User: An exposed phenylalanine sits on a loop beside the helices of my target site, in a DUF4219 domain-containing protein from Puccinia triticina.

The target sequence is: MAGTRQTPAAASSSATASSTTATSEERDLFKCPTFDEKNFPIWQRKVKTYLAVKSLMKCIEEPLTPNASEQTKLEYVQAAAIISGHIKDDIYNHIIMDENFNDAFALWKELKGE

The starting minibinder, 63 residues long, is: NDEEDEEYDANLARRVRFGAENASLVLKVAPGDPEIMMEVLGPFIPSIERYRRRRAEKAAKQQ

Predicted starting complex, target first:
């Protein structure tokens, strides 16, 4: 595994890898077994718990309207990013699209098969 | 194979674009709130680093 990019500048490769260990809860959620059917209920509970802690549950319970305020749109984006961050890359690539990447309600509905 | 490699890079670029677009909204609506930026951009940081690494590898091979 190449630890350096096209230059020998060590700061770029080593600093990034070390920084991610400080957020153990996010690290655990990134390692969440997502959408492989066997773990979907556990994944749902973990993601919902995190959204509830952030007061973002409304974003998966109510649809985003086109006339929503910019602040409301940001809340849906925030929730969508949290959800997307707990999806394995291969599942992400098939589920997350231009229509839903910034809309937690639409994204959550896709993951539930609705 | 070459088709899987191209699809992998296209998917990676798309994830980076989605992260950048979400981060742009954060800067527009909440420019002084690093906590929101971290939550919006944080899930995409590994993809951004991987994307940069892949581009550097390809540039080096073509030189």

How do they meet?

Model: All structures and binding effects here are computed, with nothing measured experimentally. The binder's first helix runs from target Asp89, Tyr92 and Asn93, past that phenylalanine, Phe101, to target Leu74 and Glu70. Its second helix reaches target Lys54, Gln78, Gly85, Asp89 and Tyr92.

User: Is Glu39→His, in the binder's second helix, beneficial, detrimental or neutral?

Model: Detrimental, by prediction. Glutamate forms a salt bridge with target Lys54 and a hydrogen bond with Gln78. Histidine trades these for a hydrogen bond to target Tyr50 and packing against Tyr50 and Ile82, which apparently cannot replace the charge pair.

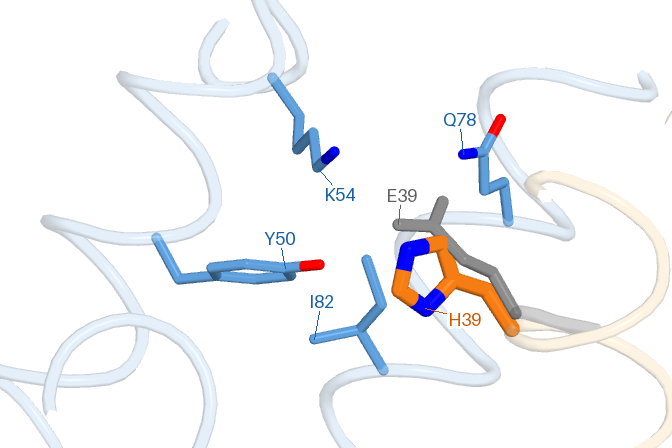
Glu39→His, with the old side chain gray, the new one orange, and target Tyr50, Lys54, Gln78 and Ile82 blue. Dashes in these pictures mark polar contacts in a single prediction; the text counts only contacts that most of the models share.

User: With Val26→Tyr in the first helix as the only difference, does binding stay the same?

Model: No, it is predicted to fall sharply. Tyrosine keeps valine's contact with target Leu74 and adds a hydrogen bond to Gln78. Although new bonds also form elsewhere, binder Leu25 leaves target Lys73 and Leu74, and binder Lys28 loses target Glu70. The large ring may wedge this end of the helix away.

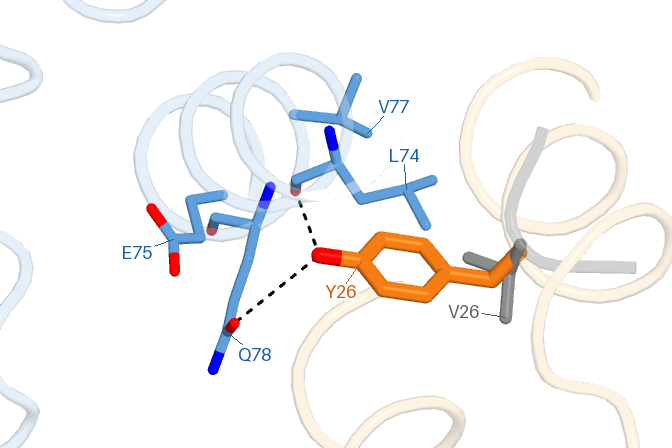
Val26→Tyr beside target Leu74, Glu75, Val77 and Gln78.

User: Does Arg50→Trp, in the second helix, make a better binder?

Model: No, a worse one in the predictions. Arginine pairs with target Asp89, whereas the uncharged tryptophan finds no lasting partner. Binder Phe18 also loses target Tyr92, and binder Val40 loses target Gln78.

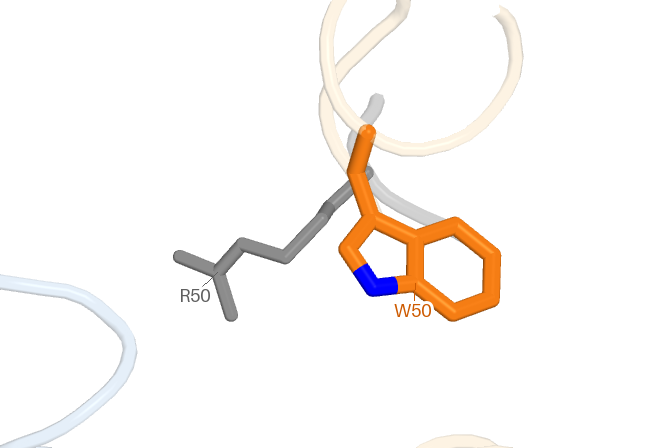
Arg50→Trp, with the old binder overlaid on the new pose and no target residue near enough to draw.

User: Is it fair to say that the Glu35→Leu design outperforms the running best?

Model: No, predicted performance is on par, so the starting design stays. This second-helix glutamate bridges to target Lys54, while leucine makes no stable contact. The bridge may be dispensable because binder Glu39 pairs with the same lysine.

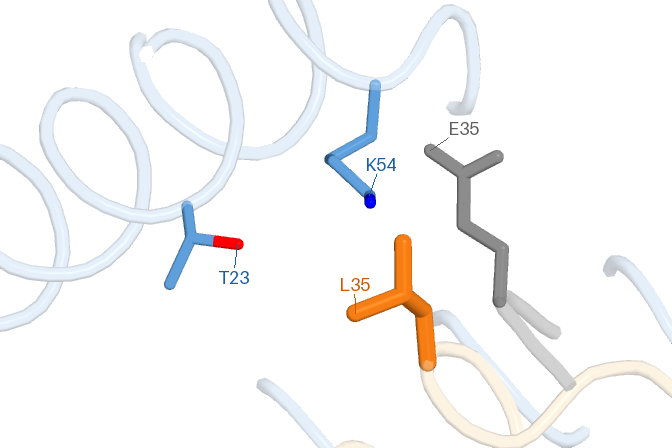
Glu35→Leu with target Thr23 and Lys54.

User: Is the design with Ile36→Val, one residue along, worse at binding?

Model: No, the two are computed to be comparable, and isoleucine stays. It rests against target Leu74, while the shorter valine touches target Gln78. Either branched hydrophobic side chain seems adequate.

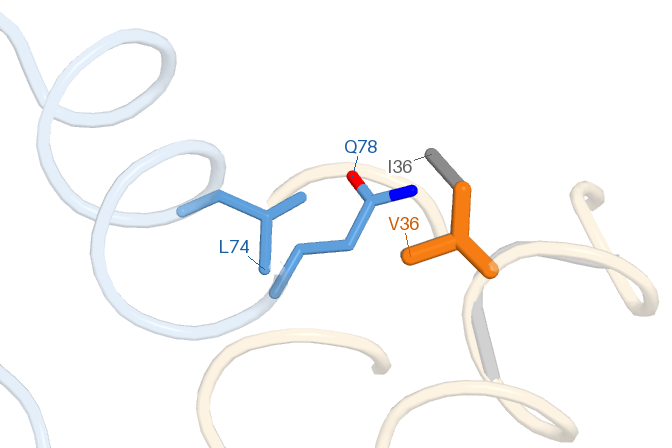
Ile36→Val near target Leu74 and Gln78.

User: How would you label Phe18→Tyr, in the first helix?

Model: Neutral, as modelled, so it is not adopted. Both rings lie against target Tyr92, Ile96, Met97, Asp98 and Phe101. Tyrosine adds hydrogen bonds to that aspartate's backbone and side chain, which may only repay the cost of taking its hydroxyl out of water.

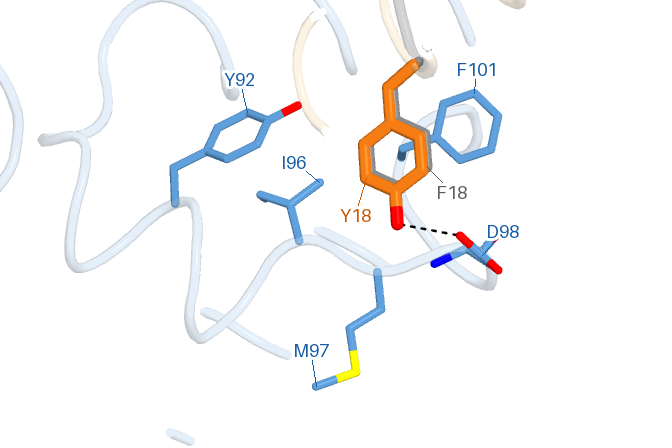
Phe18→Tyr among target Tyr92, Ile96, Met97, Asp98 and Phe101.

User: Would binding be unchanged with Phe18→His instead?

Model: No, it is expected to increase, and this design becomes the running best. Histidine retains the packing against target Tyr92, Ile96, Met97 and Phe101, and hydrogen-bonds to both Tyr92 and Asp98. Its compact ring can donate and accept hydrogen bonds, which plausibly suits a pocket that is partly greasy and partly polar.

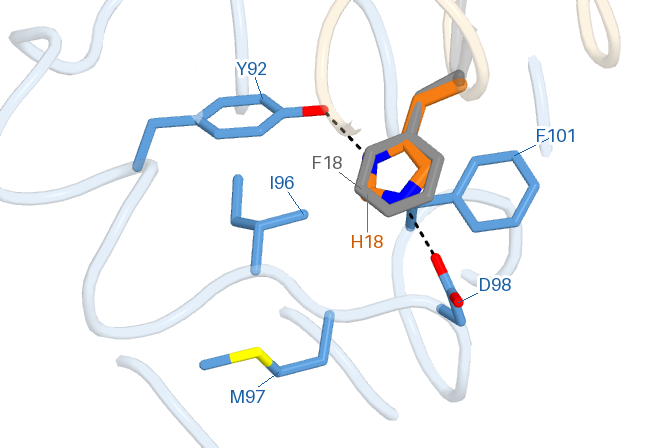
Phe18→His among target Tyr92, Ile96, Met97, Asp98 and Phe101.

User: From there, does His18→Ile improve the binder?

Model: No, it is predicted to be far worse. No reliable bound arrangement emerges, so there are no new contacts to inspect. Isoleucine cannot make histidine's bonds to target Tyr92 and Asp98, but neither can phenylalanine, so losing the flat ring probably matters too.

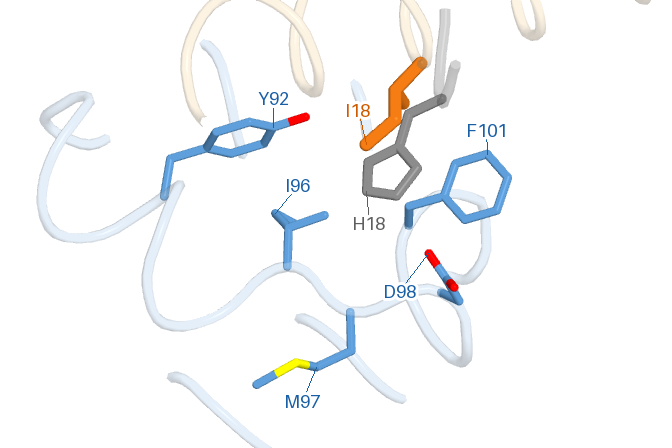
His18→Ile with target Tyr92, Ile96, Met97, Asp98 and Phe101.

User: Does the design with Phe44→Trp, in the second helix, outperform the running best?

Model: No, it is predicted to underperform. Phenylalanine leans on target Tyr92, but tryptophan holds no steady contact, and binder His18 also stops packing against that tyrosine. Binder Val40 gains target Ala81, yet the larger ring seems a poor fit.

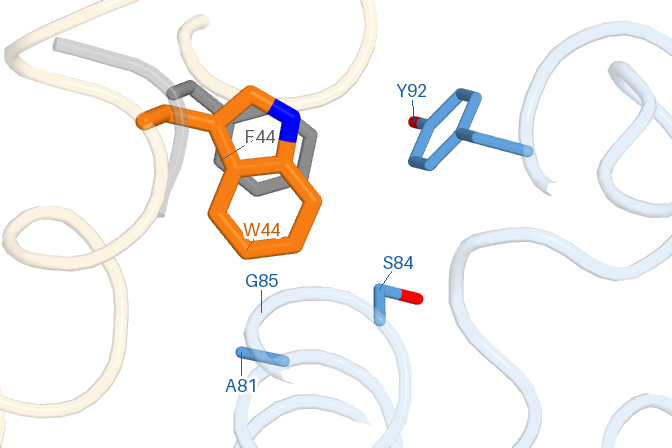
Phe44→Trp near target Ala81, Ser84, Gly85 and Tyr92.

User: Is binding worse with Lys28→Leu, late in the first helix?

Model: Yes, much worse by prediction. Lysine forms a salt bridge with target Glu70, which leucine only grazes. The binder shifts and its His18 loses target Ile96, suggesting that the charge pair helps position the whole helix.

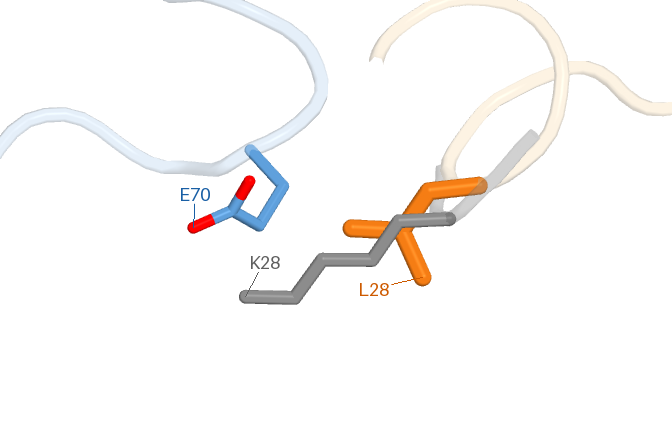
Lys28→Leu opposite target Glu70.

User: Which label fits Ala30→Leu, in the loop between the binder's helices?

Model: Detrimental, as computed. Leucine settles against target Leu74, which alanine hardly reaches, and binder Val40 gains target Ala81. However, binder Lys28 loses its bridge to target Glu70, and binder Val29 loses target Gln71. The added bulk seems to displace useful neighbours.

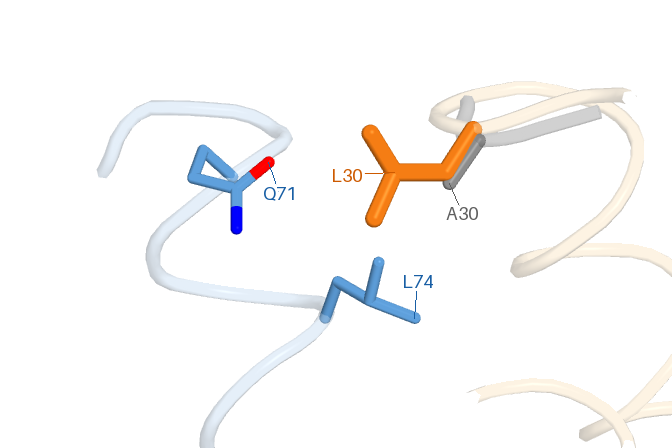
Ala30→Leu near target Gln71 and Leu74, with the old binder overlaid on the new pose.

User: If Arg14→Phe in the first helix is the only substitution, does binding hold steady?

Model: No, predicted binding decreases. Arginine hydrogen-bonds to the backbone of target Asn93 and Ile96. Phenylalanine has no side-chain donor and lies against target Tyr92 and Met97 instead, while binder His18 loses target Ile96 and Met97. Arginine's bonds may help seat the histidine against that loop.

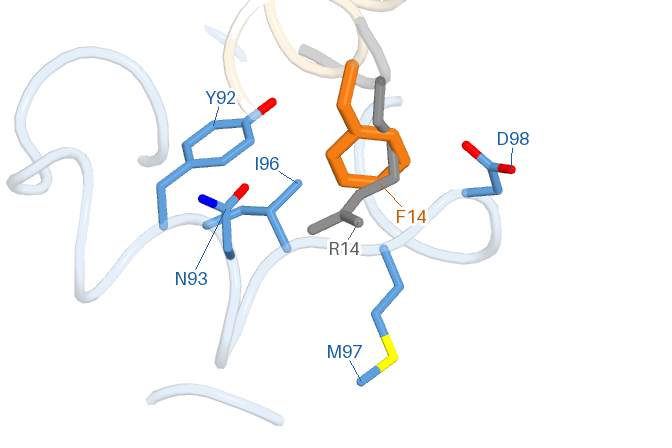
Arg14→Phe with target Tyr92, Asn93, Ile96, Met97 and Asp98.

User: Does the neighbouring substitution Arg15→Met give a better binder?

Model: No, a weaker one is expected. Methionine preserves arginine's packing against target Tyr92 but loses the salt bridge to Asp89, and binder His18 no longer packs against the tyrosine. A long side chain without the charge appears insufficient.

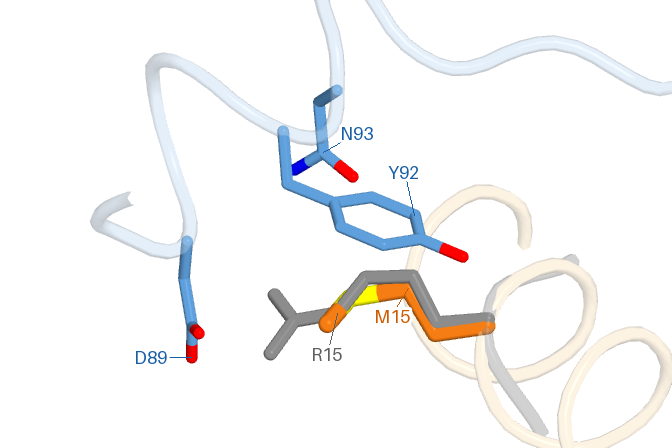
Arg15→Met beside target Asp89, Tyr92 and Asn93.

User: Is it accurate to say that the Lys28→Asn design beats the running best?

Model: No, it falls far behind in the predictions, and the binder cannot be placed with confidence. Asparagine is polar, but too short and neutral to reproduce lysine's bridge to target Glu70. Together with the leucine result, this suggests a need for positive charge and reach.

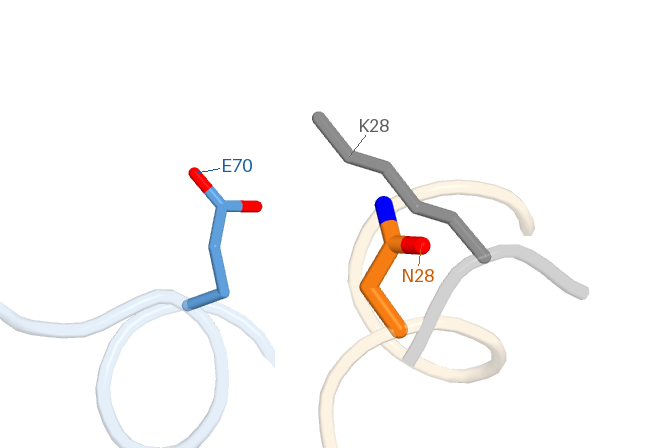
Lys28→Asn overlaid on the earlier design's pose, with target Glu70.

User: Is the design with Asn22→Ile, in the first helix, a worse binder?

Model: Yes, by a large predicted margin. Both side chains touch target Val77 and Phe101, so the local contacts do not explain it. Farther away, binder Phe44 loses target Tyr92 and binder Val40 gains target Ala81. Hydrophobic neighbours alone do not guarantee that a hydrophobic substitution helps.

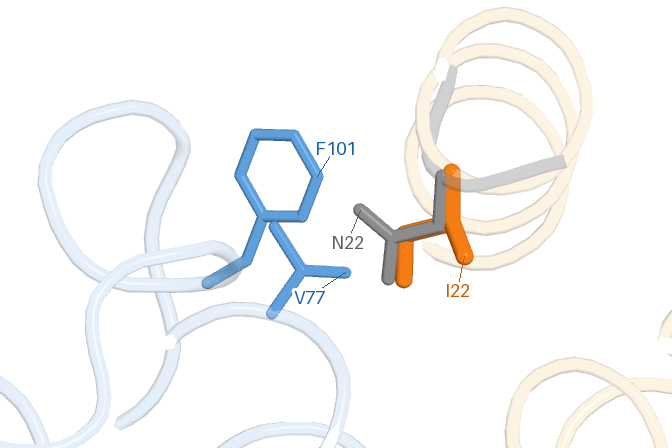
Asn22→Ile by target Val77 and Phe101, with the old binder overlaid on the new pose.

User: Is Asn11→Ser, early in the first helix, helpful, harmful or neutral?

Model: Harmful, as modelled. Both residues contact target Asn93, but with serine, binder His18 loses target Ile96, even as binder Arg15 and Phe44 gain contacts. These mixed changes give no clear cause, though the shorter side chain may seat the helix differently.

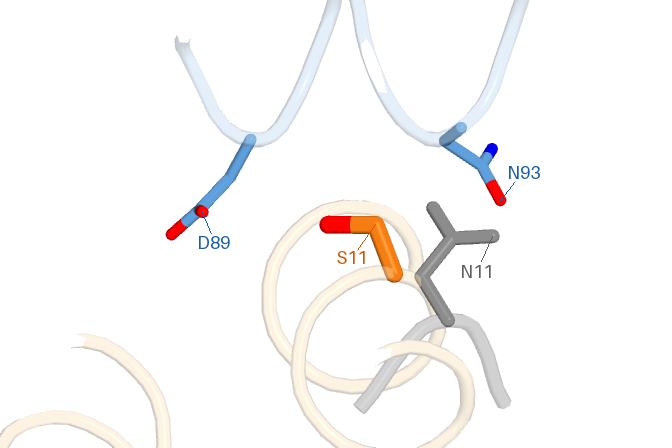
Asn11→Ser near target Asp89 and Asn93.

User: Would binding stay level with Asn11→Glu?

Model: No, it is predicted to drop steeply, leaving no trustworthy bound structure. A negative charge replaces the neutral amide against target Asn93 and might be repelled by nearby target Asp89. Since serine also does worse, both size and neutrality may count.

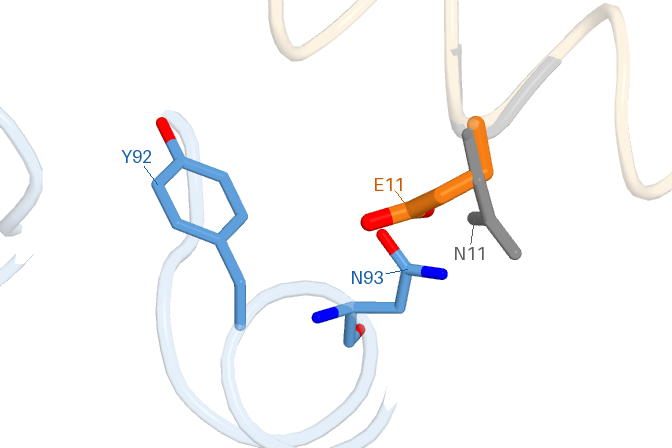
Asn11→Glu overlaid on the earlier design's pose, with target Tyr92 and Asn93.

User: Does Gly19→Ala, in the first helix, make this a better binder?

Model: Yes, by prediction, and it joins His18 in the running best. Neither glycine nor alanine keeps steady contact with the target. Binder Arg15 gains a hydrogen bond to target Asn93, binder Glu39 gains packing against target Lys54, and binder Val40 moves from target Gln78 to Ala81, while binder His18 loses packing against target Tyr92. Alanine favors helices more than glycine does, so the benefit may come from a steadier helix.

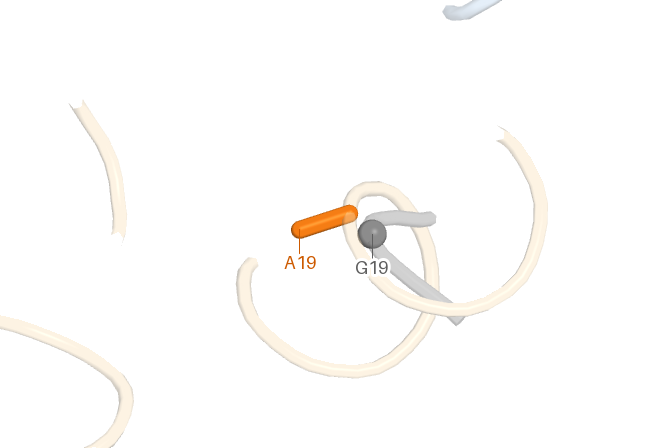
Gly19→Ala, with no target residue near enough to draw.

User: Is the Arg15→Asn design worse than this running best?

Model: Yes, predicted binding is far weaker. Asparagine retains contact with target Tyr92 and the bond to Asn93, but loses the Asp89 salt bridge. Binder Arg14 and His18 both lose target Ile96, and His18 loses its bond to target Tyr92. As with methionine, the missing charge is the likely cause.

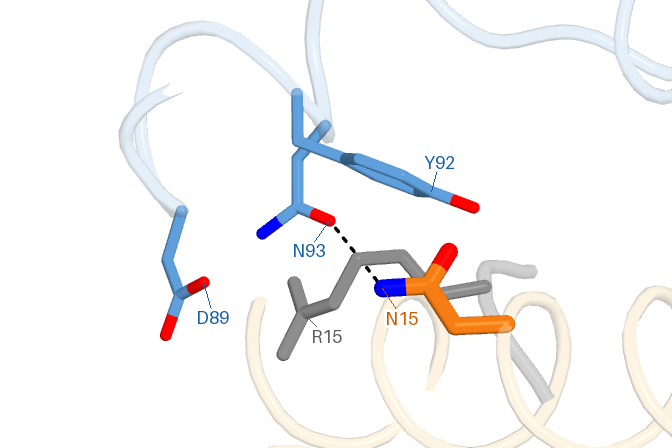
Arg15→Asn beside target Asp89, Tyr92 and Asn93.

User: Which design is best overall?

Model: The one carrying Phe18→His and Gly19→Ala, which has a confidently modelled interface and is predicted to bind far better than the start.

Its sequence is: NDEEDEEYDANLARRVRHAAENASLVLKVAPGDPEIMMEVLGPFIPSIERYRRRRAEKAAKQQ

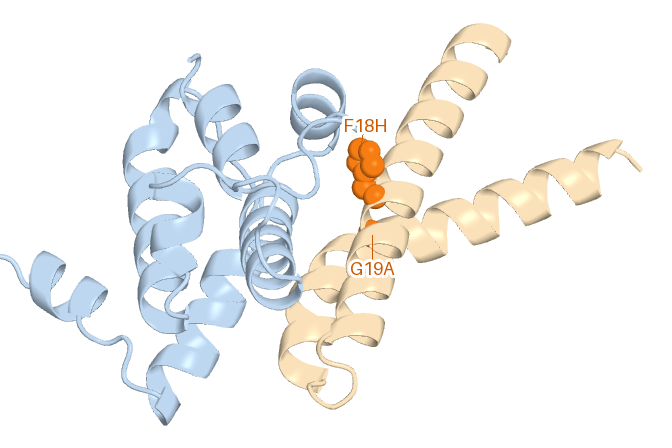
The whole final complex, with the target pale blue, the binder pale orange, and the side chains from Phe18→His and Gly19→Ala as orange spheres.

User: What does this target want from a binder?

Model: The predictions favor a small, hydrogen-bonding ring at binder position 18, linking target Tyr92 and Asp98, with helix-favoring alanine beside it at 19. They also favor complementary charges: binder Arg15 and Arg50 for target Asp89, binder Lys28 for target Glu70, and binder Glu39 for target Lys54.

Elsewhere on the binder, they support keeping Arg14 to bond with the target backbone, Phe44 to rest on target Tyr92, and asparagines at 11 and 22. Position 35 tolerates leucine and position 36 tolerates valine.

They argue against removing those favored charges, placing an acid at binder position 11, using isoleucine at 18 or 22, or adding bulk at 26, 30 or 44, where the larger side chains cost their neighbours contacts.